The target was an S24 family peptidase from Thermaceae: MARYRIPVVDAGAGPPMWSEEAEYIVLHIPELRGKSERELFAVRVHGDSMEPTLKERDVVVFWTQGAVEPGRIVAVHVHWDGVVIKRLQRHGDTWYLYSDNPEHPPVPLHEADKVLGVAVNLVRKI

The starting nanobody, numbered sequentially like the target rather than by an antibody scheme, was: QVQLVESGGGLVQAGGSLRLSCAASGRIIYIFVMGWFRQAPGKEREFVAAIDWFGNRRYYADSVKGRFTISRDNAKNTVYLQMNSLKPEDTAVYYCAAMAIVVEGDRPVVYAYWGQGTQVTVSS

All structures and effects described here were computed, with each outcome drawn from a comparison of predicted interfaces, and none was measured.

## Mutant 1: I101V

The CDR3 swap I101V was computed to be strongly unfavorable. Isoleucine had rested against the target's L116, and with valine the binder could no longer be placed reliably. Valine is only one carbon smaller, so this hydrophobic contact may have depended on the extra reach.

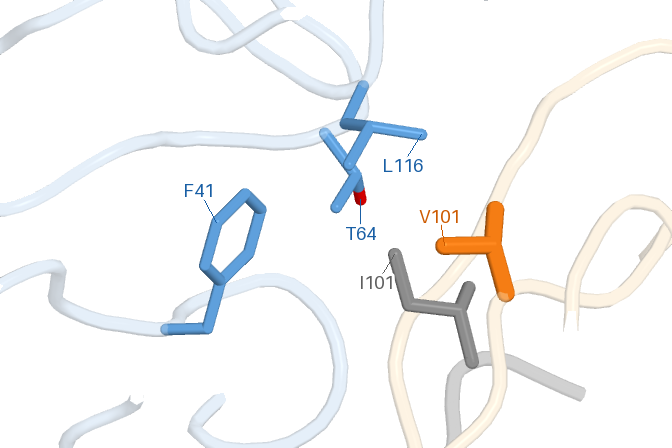
I101V beside target residues F41, T64 and L116, with the old side chain gray, the new one orange and the target's residues blue. Only one of the repeated predictions is pictured each time, with dashes for its possible hydrogen bonds; the text counts only contacts that most of the models share.

## Mutant 2: Y30P

With Y30P in CDR1, the nanobody was expected to be a much weaker binder. Tyrosine had lain against the target's H77 and L116, whereas the mutant's position was uncertain. Proline restricts the backbone and removes its NH, which may have distorted the loop.

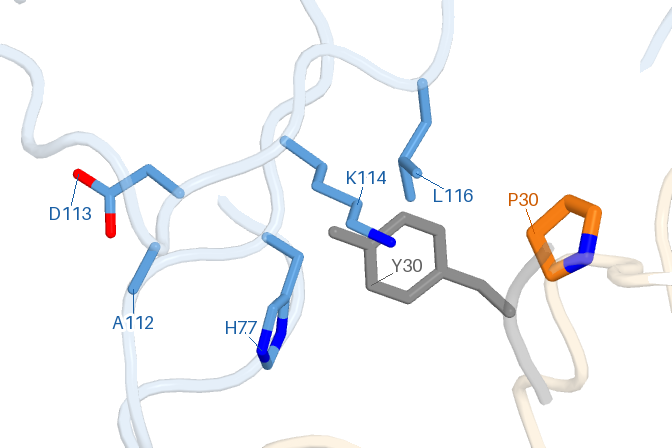
Y30P, overlaid on the earlier pose, near target residues H77, K114 and L116.

## Mutant 3: A98F

A98F, in CDR3, was computed to be about neutral. Alanine had only grazed the target's W18, and phenylalanine merely brushed M17, so the ring added little to the interface. Elsewhere, binder V33 reached target P15 while binder F47 left target P16.

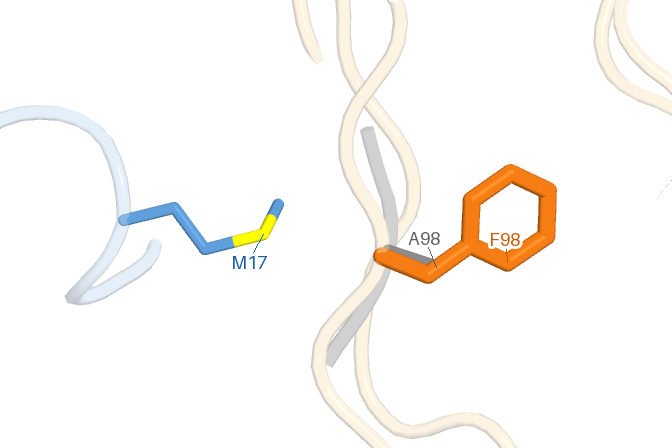
A98F beside the target's M17.

## Mutant 4: M99L

Predicted binding hardly moved with the CDR3 swap M99L. Methionine had touched the target's P7 and M17; leucine met V9 and W18 instead, and binder V33 and A50 picked up target P16. One set of hydrophobic contacts apparently substituted for another.

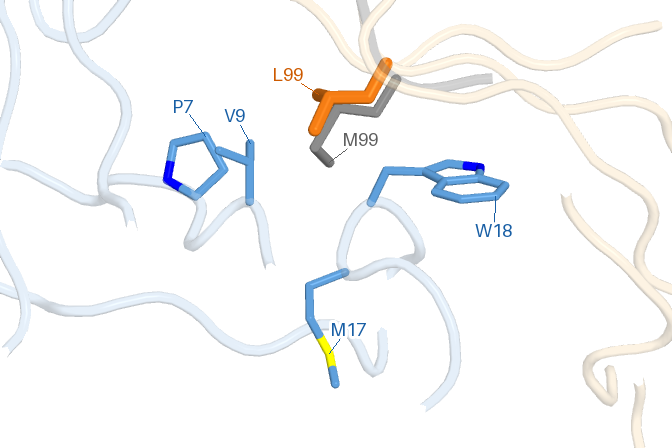
M99L among target residues P7, V9, M17 and W18.

## Mutant 5: M34D

The CDR1 swap M34D was computed to be unfavorable. Methionine had made only marginal contact with the target's W18, yet the mutant lacked a dependable pose. This position usually faces a nanobody's core, so a buried charge may have disturbed the support for the loops.

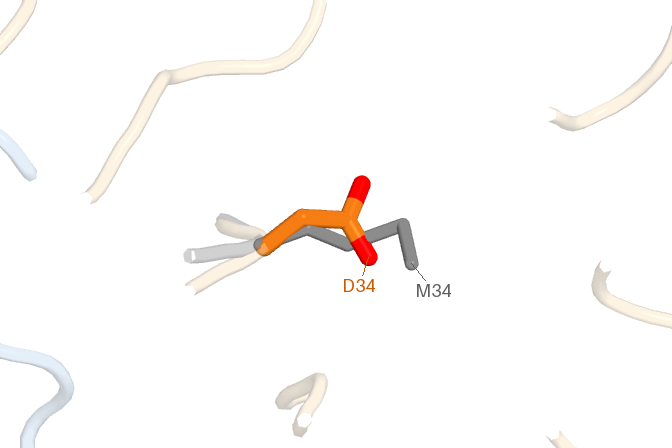
M34D, with no target residue close enough to be drawn.

## Mutant 6: A112I

A112I, in CDR3, left the expected binding essentially unchanged. Both side chains lay against the target's W18, and the added bulk found no new partner. The starting design remained the incumbent.

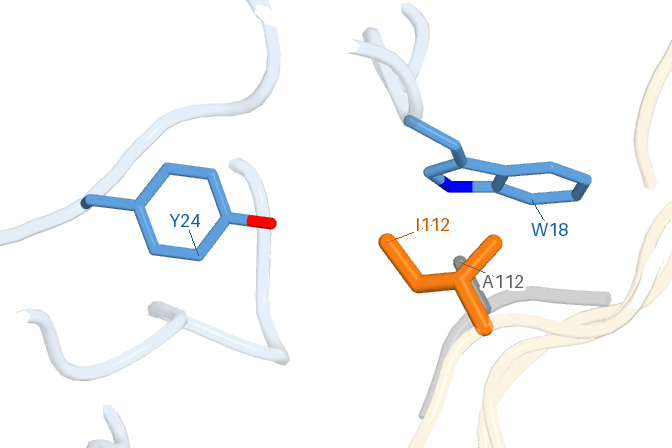
A112I near target residues W18 and Y24.

## Mutant 7: Y111E

The CDR3 mutant Y111E was expected to be a stronger binder and became the incumbent. Tyrosine had leaned on the target's R38; glutamate kept that contact and added a salt bridge, plausibly a better match for a positive side chain. Binder Y30 also gained a hydrogen bond to target H77.

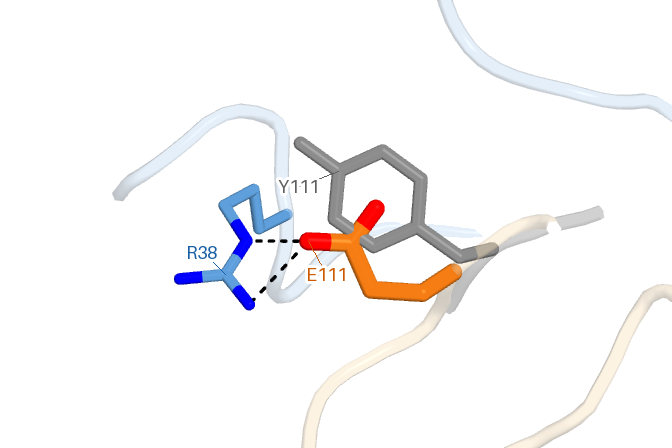
Y111E beside the target's R38.

## Mutant 8: V109P

V109P, in CDR3, was computed to be highly unfavorable. Valine had sat against the target's R38, and with proline no trustworthy arrangement emerged. Binder P108 and V110, on either side, made backbone hydrogen bonds to target T64 and R38 in the starting design, and a second proline may have bent this stretch out of register.

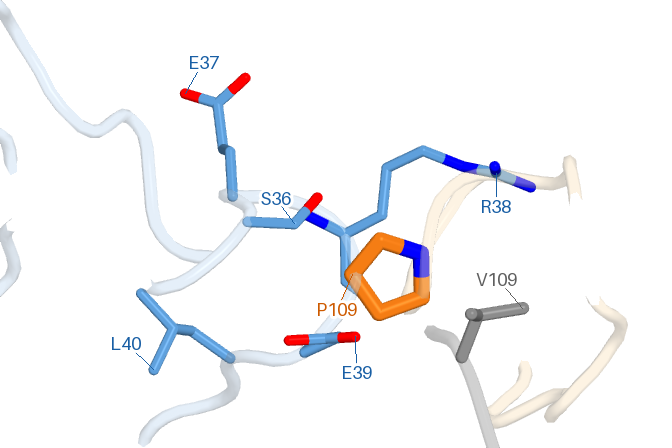
V109P, overlaid on the earlier pose, along target residues S36 to L40.

## Mutant 9: Y30R

A much weaker binder was expected from Y30R in CDR1. The incumbent's tyrosine hydrogen-bonded to the target's H77 and touched H77, V83 and L116, while the arginine mutant could not be positioned with confidence. A long, charged side chain probably suited this largely nonpolar patch poorly.

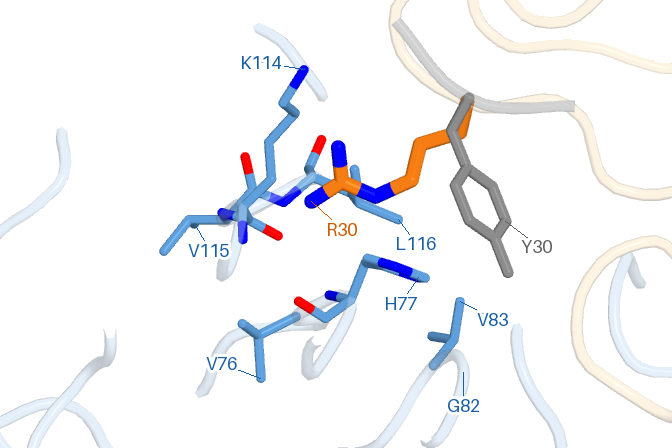
Y30R, overlaid on the earlier pose, near target residues H77, V83, K114 and L116.

## Mutant 10: F32Y

The CDR1 swap F32Y was computed to be very unfavorable. Phenylalanine had nestled against the target's V9 and F41, and tyrosine left the binding mode uncertain. The added hydroxyl may have found neither room nor a hydrogen-bond partner among these hydrophobic residues.

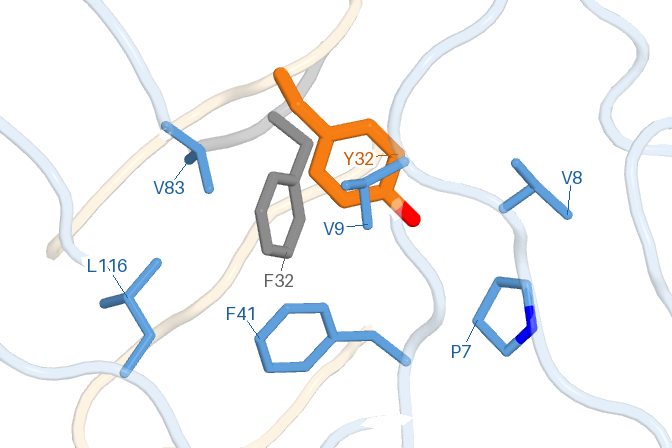
F32Y among target residues V9, F41, V83 and L116.

## Mutant 11: R57P

R57P, in CDR2, made no appreciable computed difference. Arginine's salt bridge to the target's D10 disappeared, and proline only skimmed A11. Binder F54 gained contacts with target W80 and D81, which may have compensated.

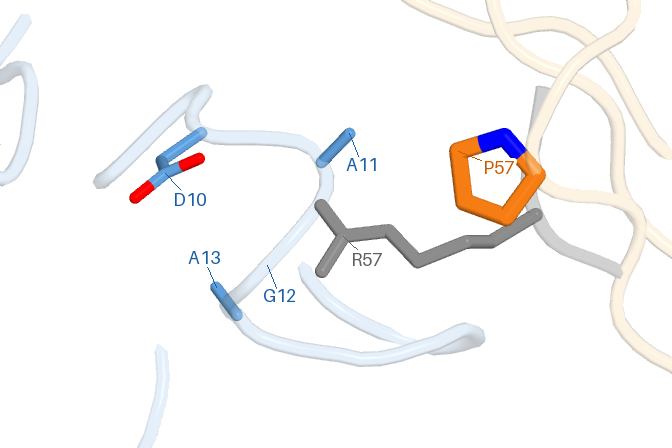
R57P beside target residues D10 to A13.

## Mutant 12: Y59W

The CDR2 mutant Y59W was expected to bind about as well as the incumbent. Tyrosine had been at the fringe of the target's G12 and G14, while the larger tryptophan settled against A11, G14 and P15. Binder R57 lost its salt bridge to target D10, perhaps offsetting that gain.

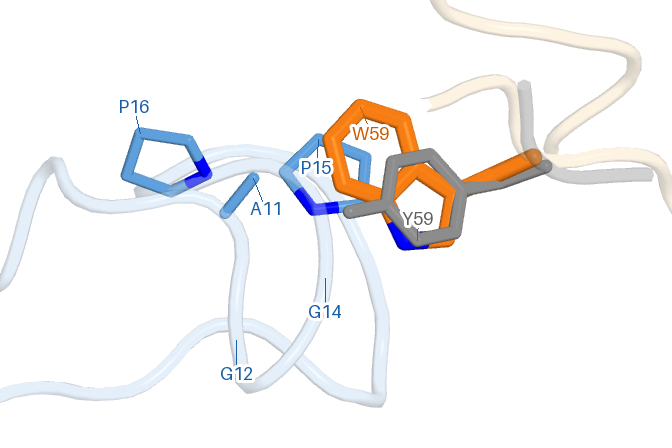
Y59W near target residues A11, G12, G14 and P15.

## Mutant 13: G35D

G35D, at the end of CDR1, was computed to be strongly unfavorable. Glycine had scarcely reached the target's W18, and the aspartate mutant had no reliable pose. A negative charge here may have been repelled by the target's acidic E20 and E21.

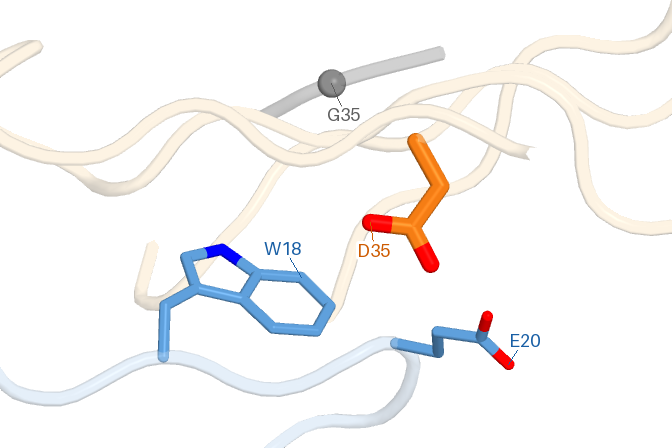
G35D near target residues W18 and E20.

## Mutant 14: G35K

At the same position, G35K was computed to be favorable and joined Y111E in the incumbent. Where glycine had offered almost nothing, lysine hydrogen-bonded to the backbone of the target's E20 and lay along E21. Together with the aspartate result, this suggested that the acidic loop preferred a positive partner, although no salt bridge was modelled.

The surroundings shifted too. Binder A112 and W114 met target E21 and binder F37 met target S19, while binder V33 and F37 left target W18 and the bridge from binder R57 to target D10 opened.

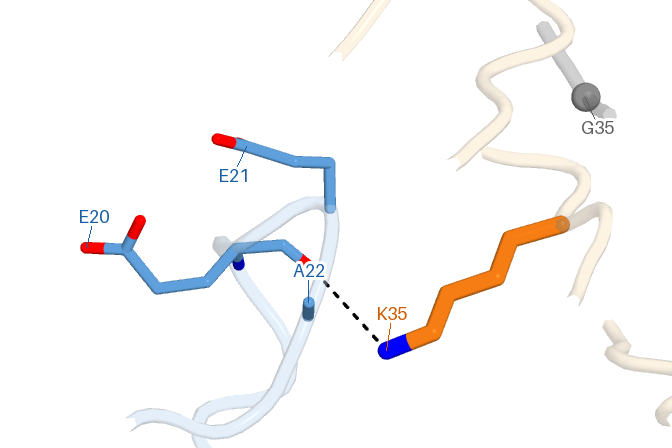
G35K beside target residues E20, E21 and A22.

## Mutant 15: F54S

The CDR2 swap F54S came out roughly neutral in the predictions. Phenylalanine had covered the target's D10, V43 and V83, whereas serine just grazed G82, and binder D52 lost contact with target A11. The contacts did not explain why these losses cost so little.

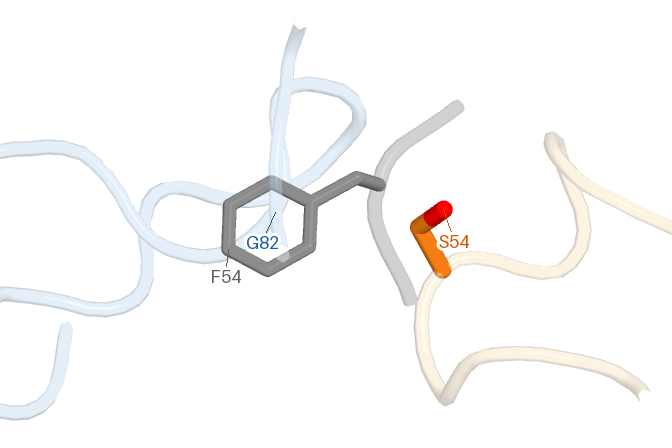
F54S near the target's G82, with the earlier binder overlaid on the new pose.

## Mutant 16: Y30V

Y30V, in CDR1, was expected to give a stronger binder and was carried forward with G35K and Y111E. Valine kept tyrosine's contacts with the target's H77 and L116 but gave up V83. Binder W53 now formed a backbone-to-backbone hydrogen bond with target V83, binder A50 reached target W18, and binder R57 regained its bridge to target D10.

A compact hydrophobic residue may have let the neighboring loops sit closer, without proline's backbone constraint or arginine's charge.

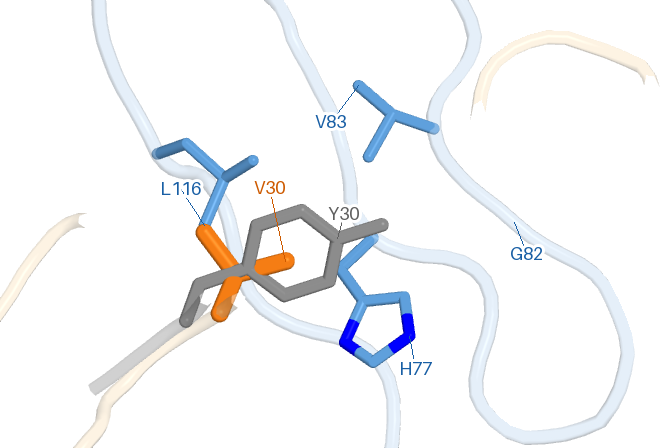
Y30V near target residues H77, G82, V83 and L116.

## Mutant 17: R57L

For R57L in CDR2, the computed effect was highly unfavorable. Arginine had paired with the target's D10, and the leucine mutant could not be placed reliably. Losing the salt bridge was an incomplete explanation, since proline had been tolerated in an earlier incumbent. Leucine itself may have fitted poorly, or the intervening swaps may have changed what this position needed.

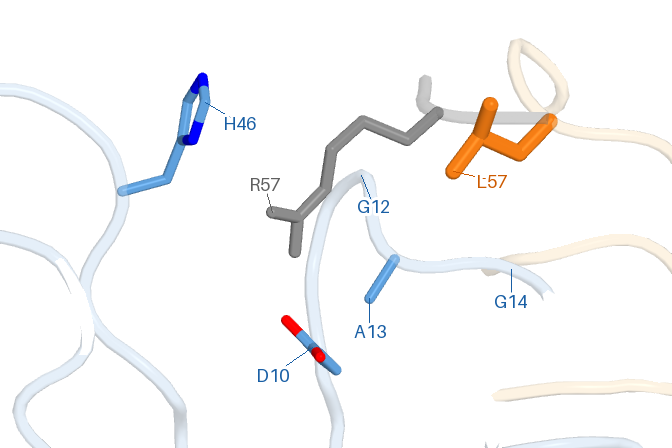
R57L near target residues D10, G12, A13 and H46.

## Mutant 18: P108L

The CDR3 mutant P108L was expected to be neither a stronger nor a weaker binder. Leucine preserved proline's contact and backbone hydrogen bond with the target's T64 and added a backbone hydrogen bond to Q65. Possibly balancing this, binder K35 lost its hydrogen bond to the target's E21 backbone, and binder A50 and R57 parted from target W18 and D10, respectively.

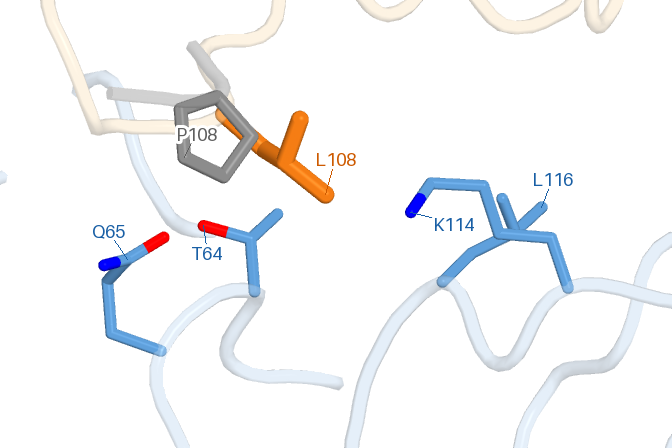
P108L near target residues T64, Q65, K114 and L116.

## The overall best design

The last incumbent carried Y30V, G35K and Y111E. It had a confidently modelled interface and was expected to be a much stronger binder than the starting nanobody.

Its sequence was: QVQLVESGGGLVQAGGSLRLSCAASGRIIVIFVMKWFRQAPGKEREFVAAIDWFGNRRYYADSVKGRFTISRDNAKNTVYLQMNSLKPEDTAVYYCAAMAIVVEGDRPVVEAYWGQGTQVTVSS

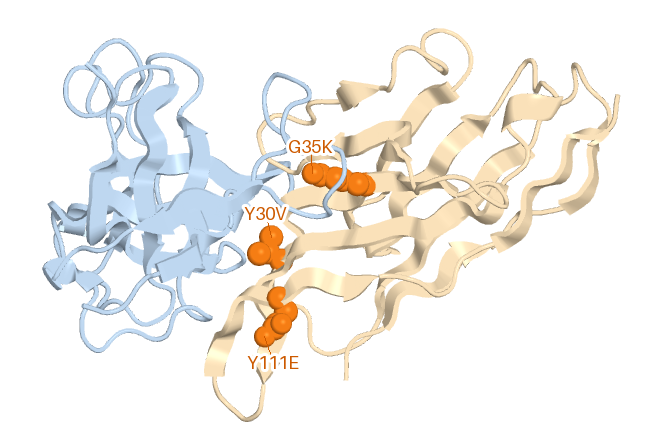
The final complex, with the target pale blue, the binder pale orange and side chains that differ from the start shown as orange spheres.

## What this target wanted

The predictions favored closely fitted hydrophobic side chains against the target's V9, F41, H77 and L116: phenylalanine at binder position 32, isoleucine at 101 and compact valine at 30. Even an added hydroxyl at 32 or one carbon fewer at 101 was computed to be costly.

They also favored complementary charge. Binder E111 joined E104 in pairing with target R38, and binder K35 met the target's acidic E20–E21 loop. Backbone hydrogen bonds from binder W53, P108 and V110 to target V83, T64 and R38 helped frame the modelled interface.

Binder positions 54, 59, 98, 99, 108 and 112 each tolerated the one swap tried, without predicted gain, and arginine was the safer choice at 57. The computed results argued against proline at 30 or 109, arginine at 30, aspartate at 34 or 35, and leucine at 57.